The nanobody covers a largely hydrophobic patch on its target, built from neighboring strands and the loops beside them, with one acidic residue near the middle. The target is cysteine dioxygenase type I from Actinomycetes, an enzyme that oxidizes the thiol of cysteine. All structures here are computed models, and every effect on binding is an estimate that no experiment has tested.

Target sequence: MSITFTHRRGIRPVTGLAALARRYAENLSIAPHFNAESRWYARIGGDSTHEAWLLTWLPGQATDLHDHGGSAGAFLVGGGVLTEQVVRRGATLVDTAFVEGQVRSFGRRHVHRIVNSGTAPAISLHVYAPALREMTRYRVDDGGLRVAAVETAGVDW

Starting nanobody: EVQLVESGGGLVEAGGSLRLSCVASGLTPSKYLMAWFRQVPGQEREFVSHISTIIRFAYYADSVKGRFTISRDNAKNAMYLQMNELKPDDTAVYYCAAGKKSSSNYVLVEDMDFWGQGTQVTVSS

Predicted complex (target, then binder):
């Protein structure tokens, strides 16, 4: 038995977010900037269905562990290397590195942390559908995943 | 098979300029990173510069930042290094290199699978 999720009748393929990220990269009109105090980010586009952001990461810069408030997304690495950490059973983090030209798509309930664990600056382009409205930040402790904060678009970013 | 051919080296006085070229063949850009390295006799090869074609952003070693400019012509599969304000410390053999993109840091010599023959740059004081 083979189960395929590539296409349903009347439903467009989910591959649109990765392609959308690449299209934004091809049409990028601003230069990335780097900030020694924190990650740098800028909104580079969007409409009623999505938004797009350019982010930079000096070595050691990272997010907290977070979700996307019900939005699906993708990130494309434009330069350098980024490590994505995903929570597994028993609150164990599993690391995956993404290099220049690679894209990572994820669903509406995805929880991850992103960090520049390398020695060179990194640059990434992120798309979200729908546009981010909330993000929940998490901490991992002995008992598992705990809510640390809920952040709201327009207030916290 | 990937082949890299450098050109443009030579002898120049301090404060002068040179332009290096690297033409690649057998290279699929989505699978390979290209970069410039240099080597002084008796020392290890060191990173000089890389340009990303994803977002058209250039990376430079601190020692050359502001003086060197990397560029790329995707149609010709060529990479260039404009070297201005040359100093005696820039004297080295300059190498074009290509490596498969991986989870390793992109600036490491160990990540490069292919190397050109090198072109000598000599800066007199």
């Amino acid at each position: 038995m083979s189960i395929t999720f590539t296409h349903r009748r009347g439903i467009r393929p989910v591959t649109g977010l990765a392609a959308l990220a690449r299209r934004y990269a091809e049409n990028l009109s601003i230069a990335p900037h780097f900030n020694a105090e924190s990650r740098w980010y800028a909104r580079i586009g969007g409409d009623s269905t999505h938004e797009a952001w350019l982010l930079t990461w000096l070595p050691g810069q990272a997010t907290d562990l977070h979700d996307h408030g019900g939005s699906a997304g993708a990130f494309l690495v434009g330069g350098g290397v980024l490590t994505e950490q995903v929570v597994r059973r028993g609150a164990t983090l599993v690391d995956t590195a993404f290099v220049e030209g690679q894209v990572r798509s994820f669903g509406r309930r995805h929880v991850h942390r992103i960090v520049n664990s390398g020695t060179a600056p990194a640059i990434s382009l992120h798309v979200y559908a729908p546009a981010l409205r909330e993000m929940t930040r998490y901490r991992v402790d002995d008992g598992g995943l705990r809510v640390a904060a809920v952040e709201t678009a327009g207030v916290d970013w | 098979e990937v082949q890299l051919v450098e050109s443009g080296g030579g002898l120049v006085e301090a404060g002068g300029s040179l332009r290096l070229s690297c033409v690649a063949s057998g290279l699929t850009p989505s699978k390979y990173l290209m970069a410039w390295f240099r080597q002084v006799p008796g020392q290890e090869r060191e990173f000089v510069s890389h340009i990303s074609t994803i977002i058209r952003f250039a990376y430079y070693a601190d020692s050359v930042k502001g003086r060197f400019t990397i560029s790329r012509d995707n149609a010709k599969n060529a990479m260039y290094l404009q070297m201005n304000e040359l100093k005696p410390d820039d004297t080295a053999v300059y190498y074009c290199a290509a490596g498969k993109k991986s989870s390793s840091n992109y600036v490491l010599v160990e990540d490069m699978d292919f190397w050109g023959q090198g072109t000598q740059v000599t800066v007199s004081s």

Numbering runs sequentially along each chain as shown, so it differs from the usual antibody schemes. In the starting model, CDR2 does most of the work. Binder H50 and S52 hydrogen-bond to target E100, the acidic residue, and S52 also bonds to the backbone of target G78. Binder I54 packs against target L76, G78 and G101, while I55 covers L28, G78 and I123. F57 lies on target P32, F34 and I123. Y59 packs on G79 and P121 and hydrogen-bonds to the backbone of G80 and P121. From CDR3, Y106 packs on target A120. This nanobody is the first reference.

### Mutant 1: L33I + K101R

The mutant carries L33I in CDR1 and K101R in CDR3, and its predicted binding is improved. L33 has no steady target contact in the starting model, whereas I33 reaches the edge of target E100. K101 lies loosely near V99, E100 and G101; R101 keeps only a light contact with E100. Elsewhere, binder I55 adds packing on target P32. Lysine and arginine are both positively charged, so charge alone does not account for the gain, and the pair does not show which substitution matters. Both are carried into the new reference.

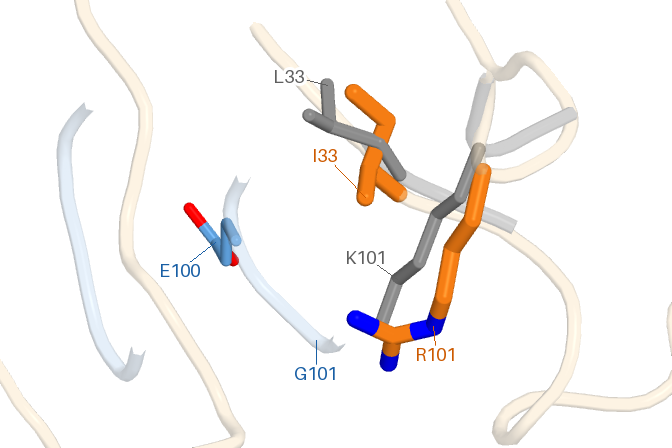
Close-up of L33I and K101R near target E100 and G101, with the old side chains in gray, the new ones in orange and the target's residues in blue. In every panel, a dashed line is a polar contact in that particular model; the text counts only contacts that most of the models share.

### Mutant 2: R101K

Returning position 101 in CDR3 to lysine, with I33 kept, gives a poorer predicted binder. R101 touches target E100 only lightly; K101 does the same and also grazes V99, while binder Y106 gains packing on target G80. The contacts therefore do not explain the loss. The comparison does isolate one point: beside I33, arginine is preferred to lysine here. R101 stays in the reference.

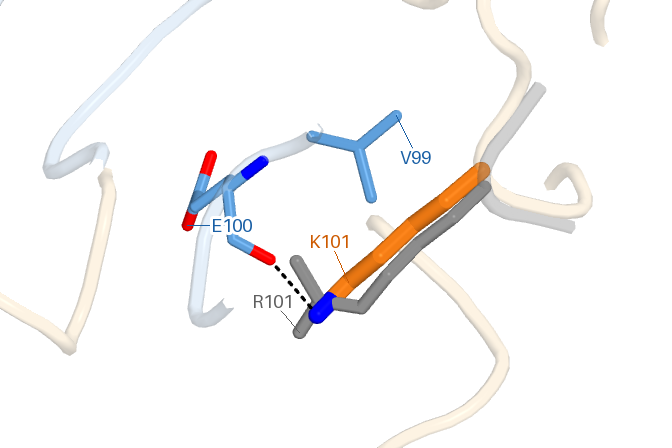
Close-up of R101K near target V99 and E100.

### Mutant 3: I33G + I54V

This mutant combines I33G in CDR1 with I54V in CDR2, and the pair is predicted to be strongly damaging. In the reference, I33 lies at the edge of target E100, and I54 packs on L76, G78 and G101. The mutant has no reliably modeled placement, so its new contacts cannot be read. Both substitutions remove hydrophobic bulk, which probably weakens the packing, but their shares cannot be separated. The reference keeps both isoleucines.

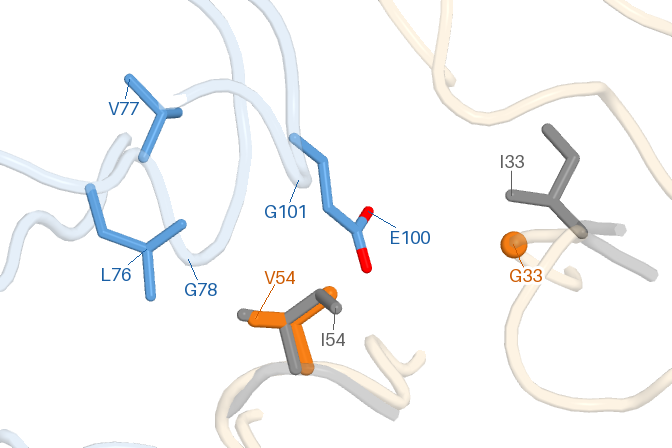
Close-up of I33G and I54V near target L76, V77, G78, E100 and G101.

### Mutant 4: I55L

I55L, in CDR2, is computed to be unfavorable. I55 packs on target L28, P32, G78 and I123. L55 holds G78 and I123 and picks up A25, but gives up L28 and P32. Binder S52 also loses its hydrogen bond to target E100. Leucine is as hydrophobic as isoleucine and equal in size, so the likelier cause is its different branching, which seems to suit this spot less well. I55 remains.

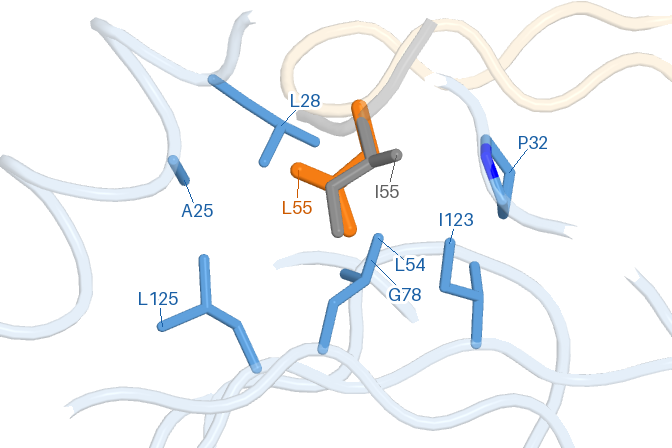
Close-up of I55L near target A25, L28, P32, L54, G78, I123 and L125.

### Mutant 5: I55Q + Y106I

Here I55Q in CDR2 is paired with Y106I in CDR3, and predicted binding is greatly reduced. The reference I55 packs on target L28, P32, G78 and I123, while Y106 only skims V81 and T119. No dependable placement emerges for the mutant, so neither new side chain can be assigned contacts. Glutamine brings a long polar chain to a mostly hydrophobic pocket, a plausible source of trouble, though the loss of the tyrosine may contribute as much. Neither substitution is kept.

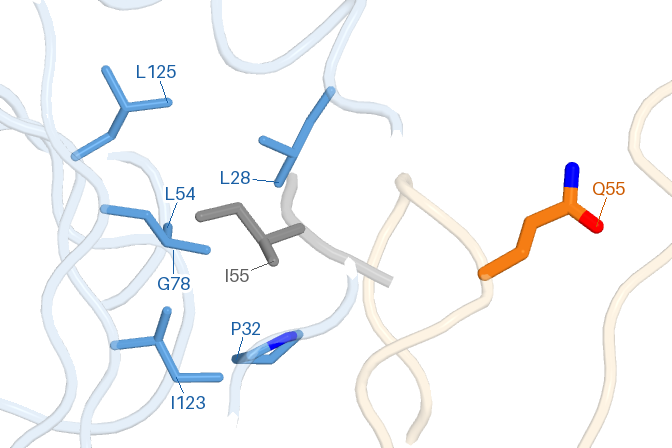
Close-up of I55Q near target L28, P32, L54, G78, I123 and L125.

### Mutant 6: S102Y

S102Y, in CDR3, is expected to be a weaker binder. Binder S102 has only a passing contact with target V99. The much larger Y102 still touches V99 lightly and adds an equally light contact with the target's own Q102. The added aromatic bulk thus finds no firm partner, which may be why it does not pay. The reference retains serine.

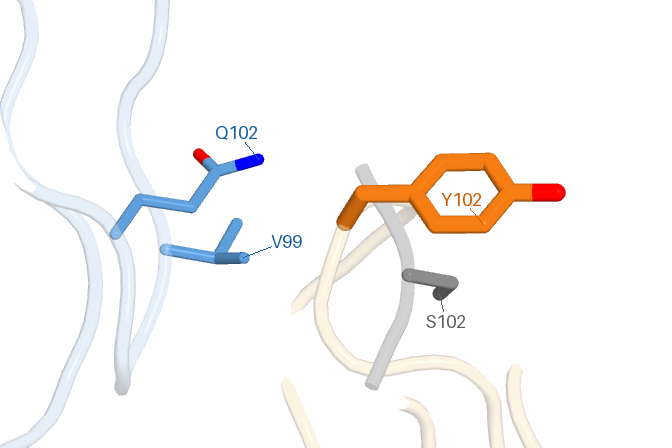
Close-up of S102Y near target V99 and Q102.

### Mutant 7: S52D + Y59L

With S52D and Y59L together in CDR2, the mutant is a far poorer predicted binder. S52 hydrogen-bonds to target E100 and to the backbone of G78. Y59 packs on G79, A120 and P121 and hydrogen-bonds to the backbone of G80 and P121. The mutant has no trustworthy pose to show what replaces these contacts. Aspartate would put a negative charge beside acidic E100, and leucine cannot hydrogen-bond through its side chain; either could be costly, and the pair leaves the question open. S52 and Y59 stay.

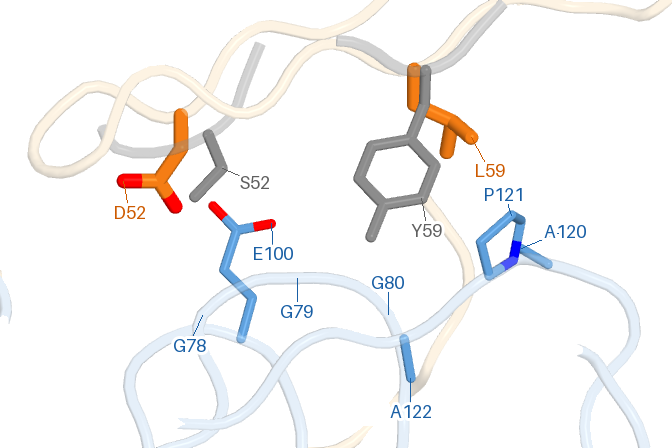
Close-up of S52D and Y59L near target G78, G79, G80, E100, A120, P121 and A122.

### Mutant 8: I54P + F57I

I54P and F57I, both in CDR2, are together predicted to be damaging. P54 keeps target L76 and G78 and gains A25, but loses the G101 contact of I54. I57 retains F34 and I123 and drops P32. Around them, the backbone of binder T53 gains a hydrogen bond to target E100 and I55 gains L125, while S52 loses its bond to E100, I55 loses P32 and Y59 loses G79. Proline's rigidity may disturb the loop, but F57I could equally be responsible. The reference does not change.

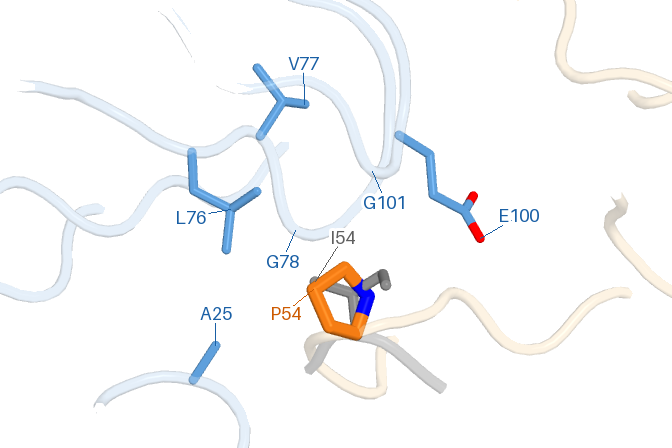
Close-up of I54P near target A25, L76, V77, G78, E100 and G101.

### Mutant 9: I55W

Placing tryptophan at position 55 of CDR2 is computed to be highly unfavorable. I55 fits against target L28, P32, G78 and I123, but W55 leaves the complex without a confident model, so no new contacts can be described. Tryptophan is hydrophobic, as the pocket would seem to ask, yet far bulkier than isoleucine; excess size is the simplest explanation. Isoleucine is retained.

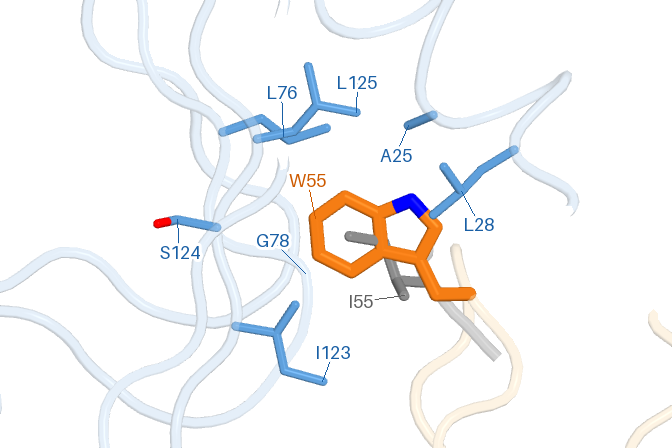
Close-up of I55W near target A25, L28, L76, G78, I123, S124 and L125.

### Mutant 10: R101Y + N105L

The CDR3 pair R101Y and N105L is expected to be a much weaker binder. Y101 packs on target V99, where R101 only touches E100, and L105 packs on G79, G80 and P121, where N105 merely skims V81 and V99. These gains come with a shifted pose. Binder Y59 gains I123 but loses its packing on G79 and its hydrogen bond to the backbone of G80, and I55 loses P32. The new hydrophobic contacts seem to come at the expense of CDR2's, with no way to tell which substitution drives the shift. R101 and N105 remain.

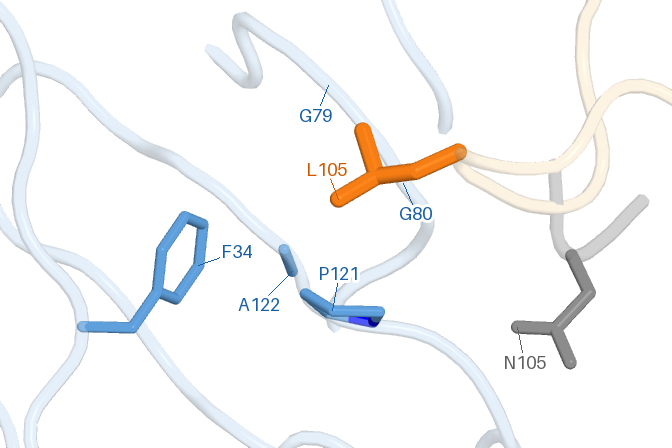
Close-up of N105L near target F34, G79, G80, P121 and A122.

### Mutant 11: Y59I + Y106N

Y59I in CDR2 and Y106N in CDR3 together reduce predicted binding severely. Y59 supplies packing on target G79, A120 and P121 and hydrogen bonds to the backbone of G80 and P121; Y106 lies loosely by V81 and T119. The model gives no firm placement once both are replaced. Each substitution removes an aromatic ring, and isoleucine also lacks a polar group to replace the hydrogen bonds of Y59, a likely but unisolated handicap. Both tyrosines stay in the reference.

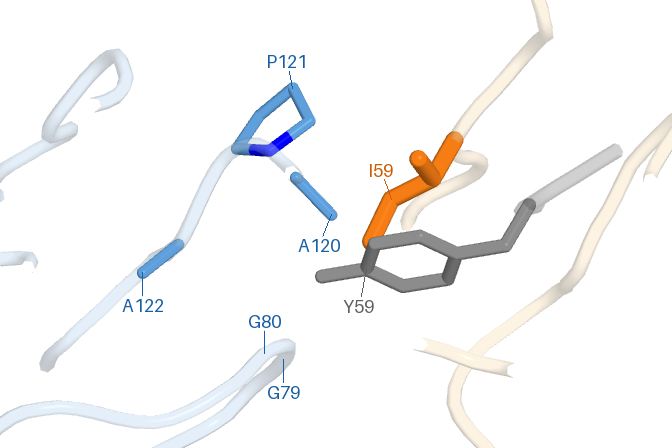
Close-up of Y59I near target G79, G80, A120, P121 and A122.

### Mutant 12: S104P + Y106E

The next CDR3 pair, S104P and Y106E, makes a poorer predicted binder. P104 packs on target V81, a firmer contact than the light touch of S104 on V99. E106, however, has no steady contact, whereas Y106 at least grazes V81 and T119, and binder I55 loses its packing on P32. A charged side chain has little to gain beside hydrophobic V81, which may count against glutamate, but the effect of S104P is not separated. Neither is adopted.

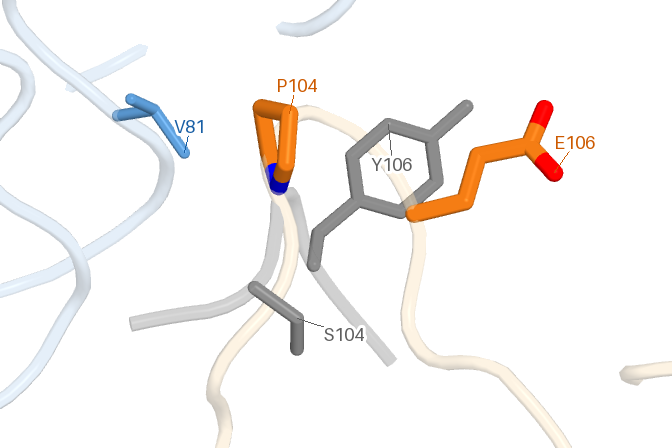
Close-up of S104P and Y106E near target V81.

### Mutant 13: N105L + Y106D

N105L and Y106D, adjacent in CDR3, are together computed to be unfavorable. L105 packs on target V81 and G118, where N105 only brushes V81 and V99. D106 keeps a faint contact with T119 and loses the one with V81. Better packing at 105 therefore does not rescue the pair. Exchanging an aromatic ring for a small charged group is a plausible cost, though not a proven one. The reference stands.

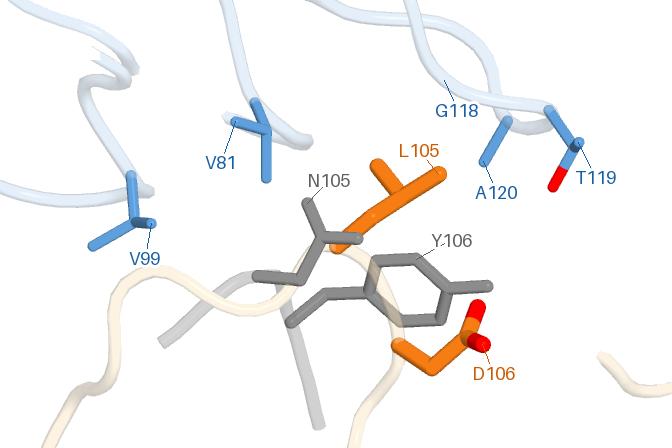
Close-up of N105L and Y106D near target V81, V99, G118, T119 and A120.

### Mutant 14: I55M + Y59L

The CDR2 pair I55M and Y59L is predicted to be strongly damaging. M55 spreads over target A25, L28, L76, G78, I123 and L125, giving up only P32. L59 keeps P121 and gains F34, but loses G79, A120 and both backbone hydrogen bonds of Y59. Binder Y106 gains G80 and V107 gains A120, while I54 loses G78. Broader hydrophobic contact does not compensate here, perhaps because those hydrogen bonds are gone. I55 and Y59 are kept.

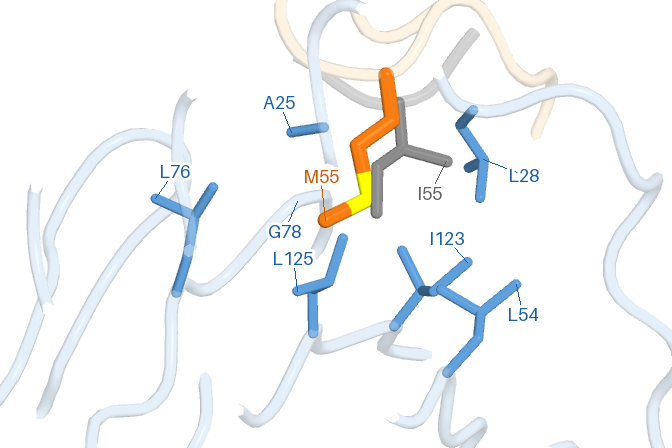
Close-up of I55M near target A25, L28, L54, L76, G78, I123 and L125.

### Mutant 15: I55T + R101Q

This mutant joins I55T in CDR2 to R101Q in CDR3, and it is a better predicted binder. T55 packs on target L28 and G78 and hydrogen-bonds to the backbone of G78, but gives up the P32 and I123 contacts of I55. Q101 packs on V99, where R101 only touches E100. Threonine is compact and branched like isoleucine yet can hydrogen-bond, which may offset the lost packing; the share owed to Q101 is unknown. T55 and Q101 both enter the reference.

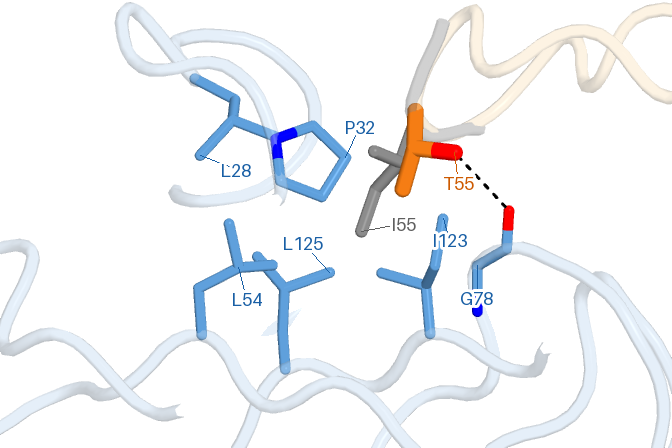
Close-up of I55T near target L28, P32, L54, G78, I123 and L125.

### Mutant 16: F57V

For F57V, in CDR2, predicted binding is sharply reduced. F57 packs on target P32, F34 and I123. V57 holds P32 and I123 but no longer reaches F34, and binder I54 loses its packing on G101. Valine is smaller and has no aromatic ring, so it probably covers this hydrophobic patch too thinly. Since this is a single substitution, the loss belongs to position 57. Phenylalanine stays.

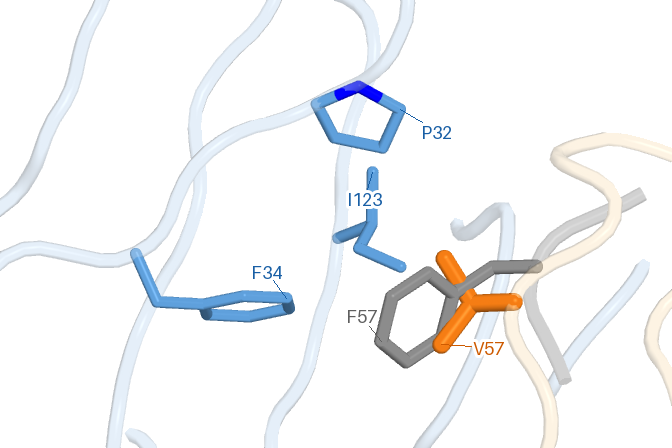
Close-up of F57V near target P32, F34 and I123.

### Mutant 17: V107L

V107L, late in CDR3, is predicted to be advantageous. Neither V107 nor L107 has a steady target contact. The visible change is at neighboring Y106, which gains a hydrogen bond to the backbone of target G80 and packing on V99. The slightly larger leucine may therefore act indirectly, by favoring a better placement of Y106. L107 joins the reference.

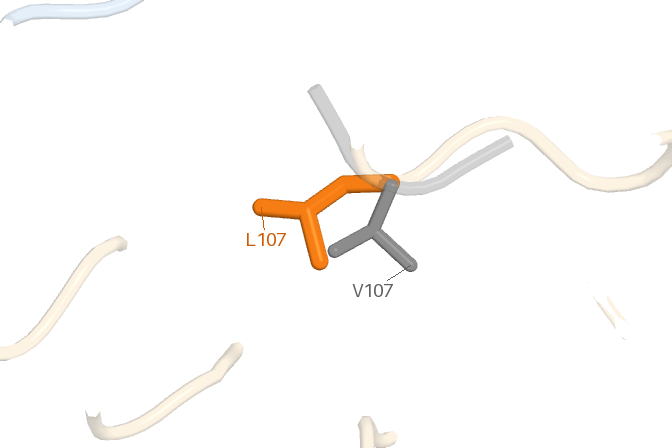
Close-up of V107L, with no target residue close enough to be drawn.

### Mutant 18: T53R + Q101R

With T53R in CDR2 and Q101R in CDR3, the mutant is expected to be a far weaker binder. R53 touches target E100 as lightly as T53 does, and R101 packs on V99 just as Q101 does. The losses lie elsewhere: binder T55 no longer packs on L28, nor Y106 on V99. Two added positive charges near E100 might look helpful, but neither gains a firm contact with it. The pair does not reveal which arginine does the harm, and neither is kept.

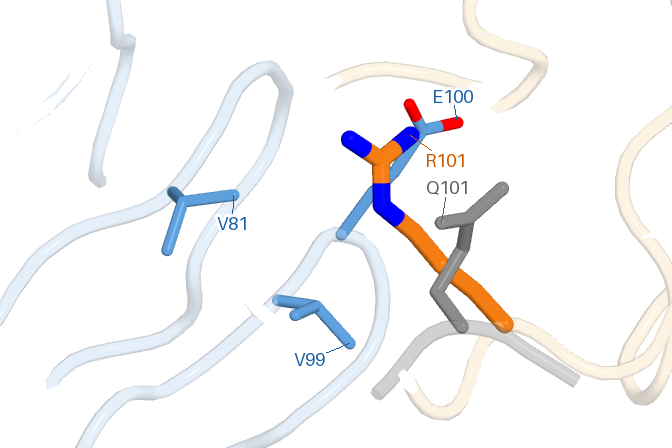
Close-up of Q101R near target V81, V99 and E100.

### The best design

The best design is the reference from mutant 17, which differs from the starting nanobody by L33I, I55T, K101Q and V107L. It is a far better predicted binder than the start, and its interface is modeled with confidence.

Best nanobody: EVQLVESGGGLVEAGGSLRLSCVASGLTPSKYIMAWFRQVPGQEREFVSHISTITRFAYYADSVKGRFTISRDNAKNAMYLQMNELKPDDTAVYYCAAGKQSSSNYLLVEDMDFWGQGTQVTVSS

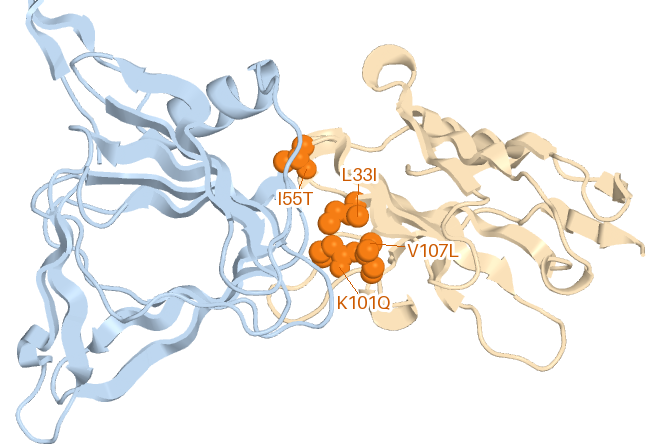
The whole final complex, with the target in pale blue, the binder in pale orange and the side chains that differ from the start as orange spheres.

### What this target wants from a binder

The predictions favor a CDR2 that combines hydrophobic cover with well-placed hydrogen bonds. In the final model, H50 and S52 bond to target E100, and S52 also to the backbone of G78. H50 is never varied, and S52D fails only alongside Y59L, so avoiding an acid near E100 is sensible rather than demonstrated.

Position 57 favors a large aromatic side chain over target P32, F34 and I123: valine alone is strongly unfavorable, and isoleucine does poorly in a pair. Position 55 favors a compact, branched side chain. Leucine and tryptophan each lose on their own, glutamine and methionine lose in pairs, and threonine succeeds together with R101Q. Isoleucine at 54 is the best residue tried, although valine and proline are tested only in combination.

Tyrosine is favored at 59, where it both packs and hydrogen-bonds to the backbone of G80 and P121; every pair that replaces it is far worse. Tyrosine is also favored at 106, since isoleucine, asparagine, glutamate and aspartate all appear in losing pairs. V107L, tested alone, suggests that a residue without target contact can still help Y106 engage.

Position 101 depends on its surroundings: arginine beats lysine early on, glutamine arrives with a gain, and a return to arginine accompanies a loss. At 33, isoleucine is part of a winning pair and glycine of a losing one. The predictions also advise against bulk that finds no firm partner, as with S102Y, and against counting new contacts as gains when they displace the CDR2 anchors.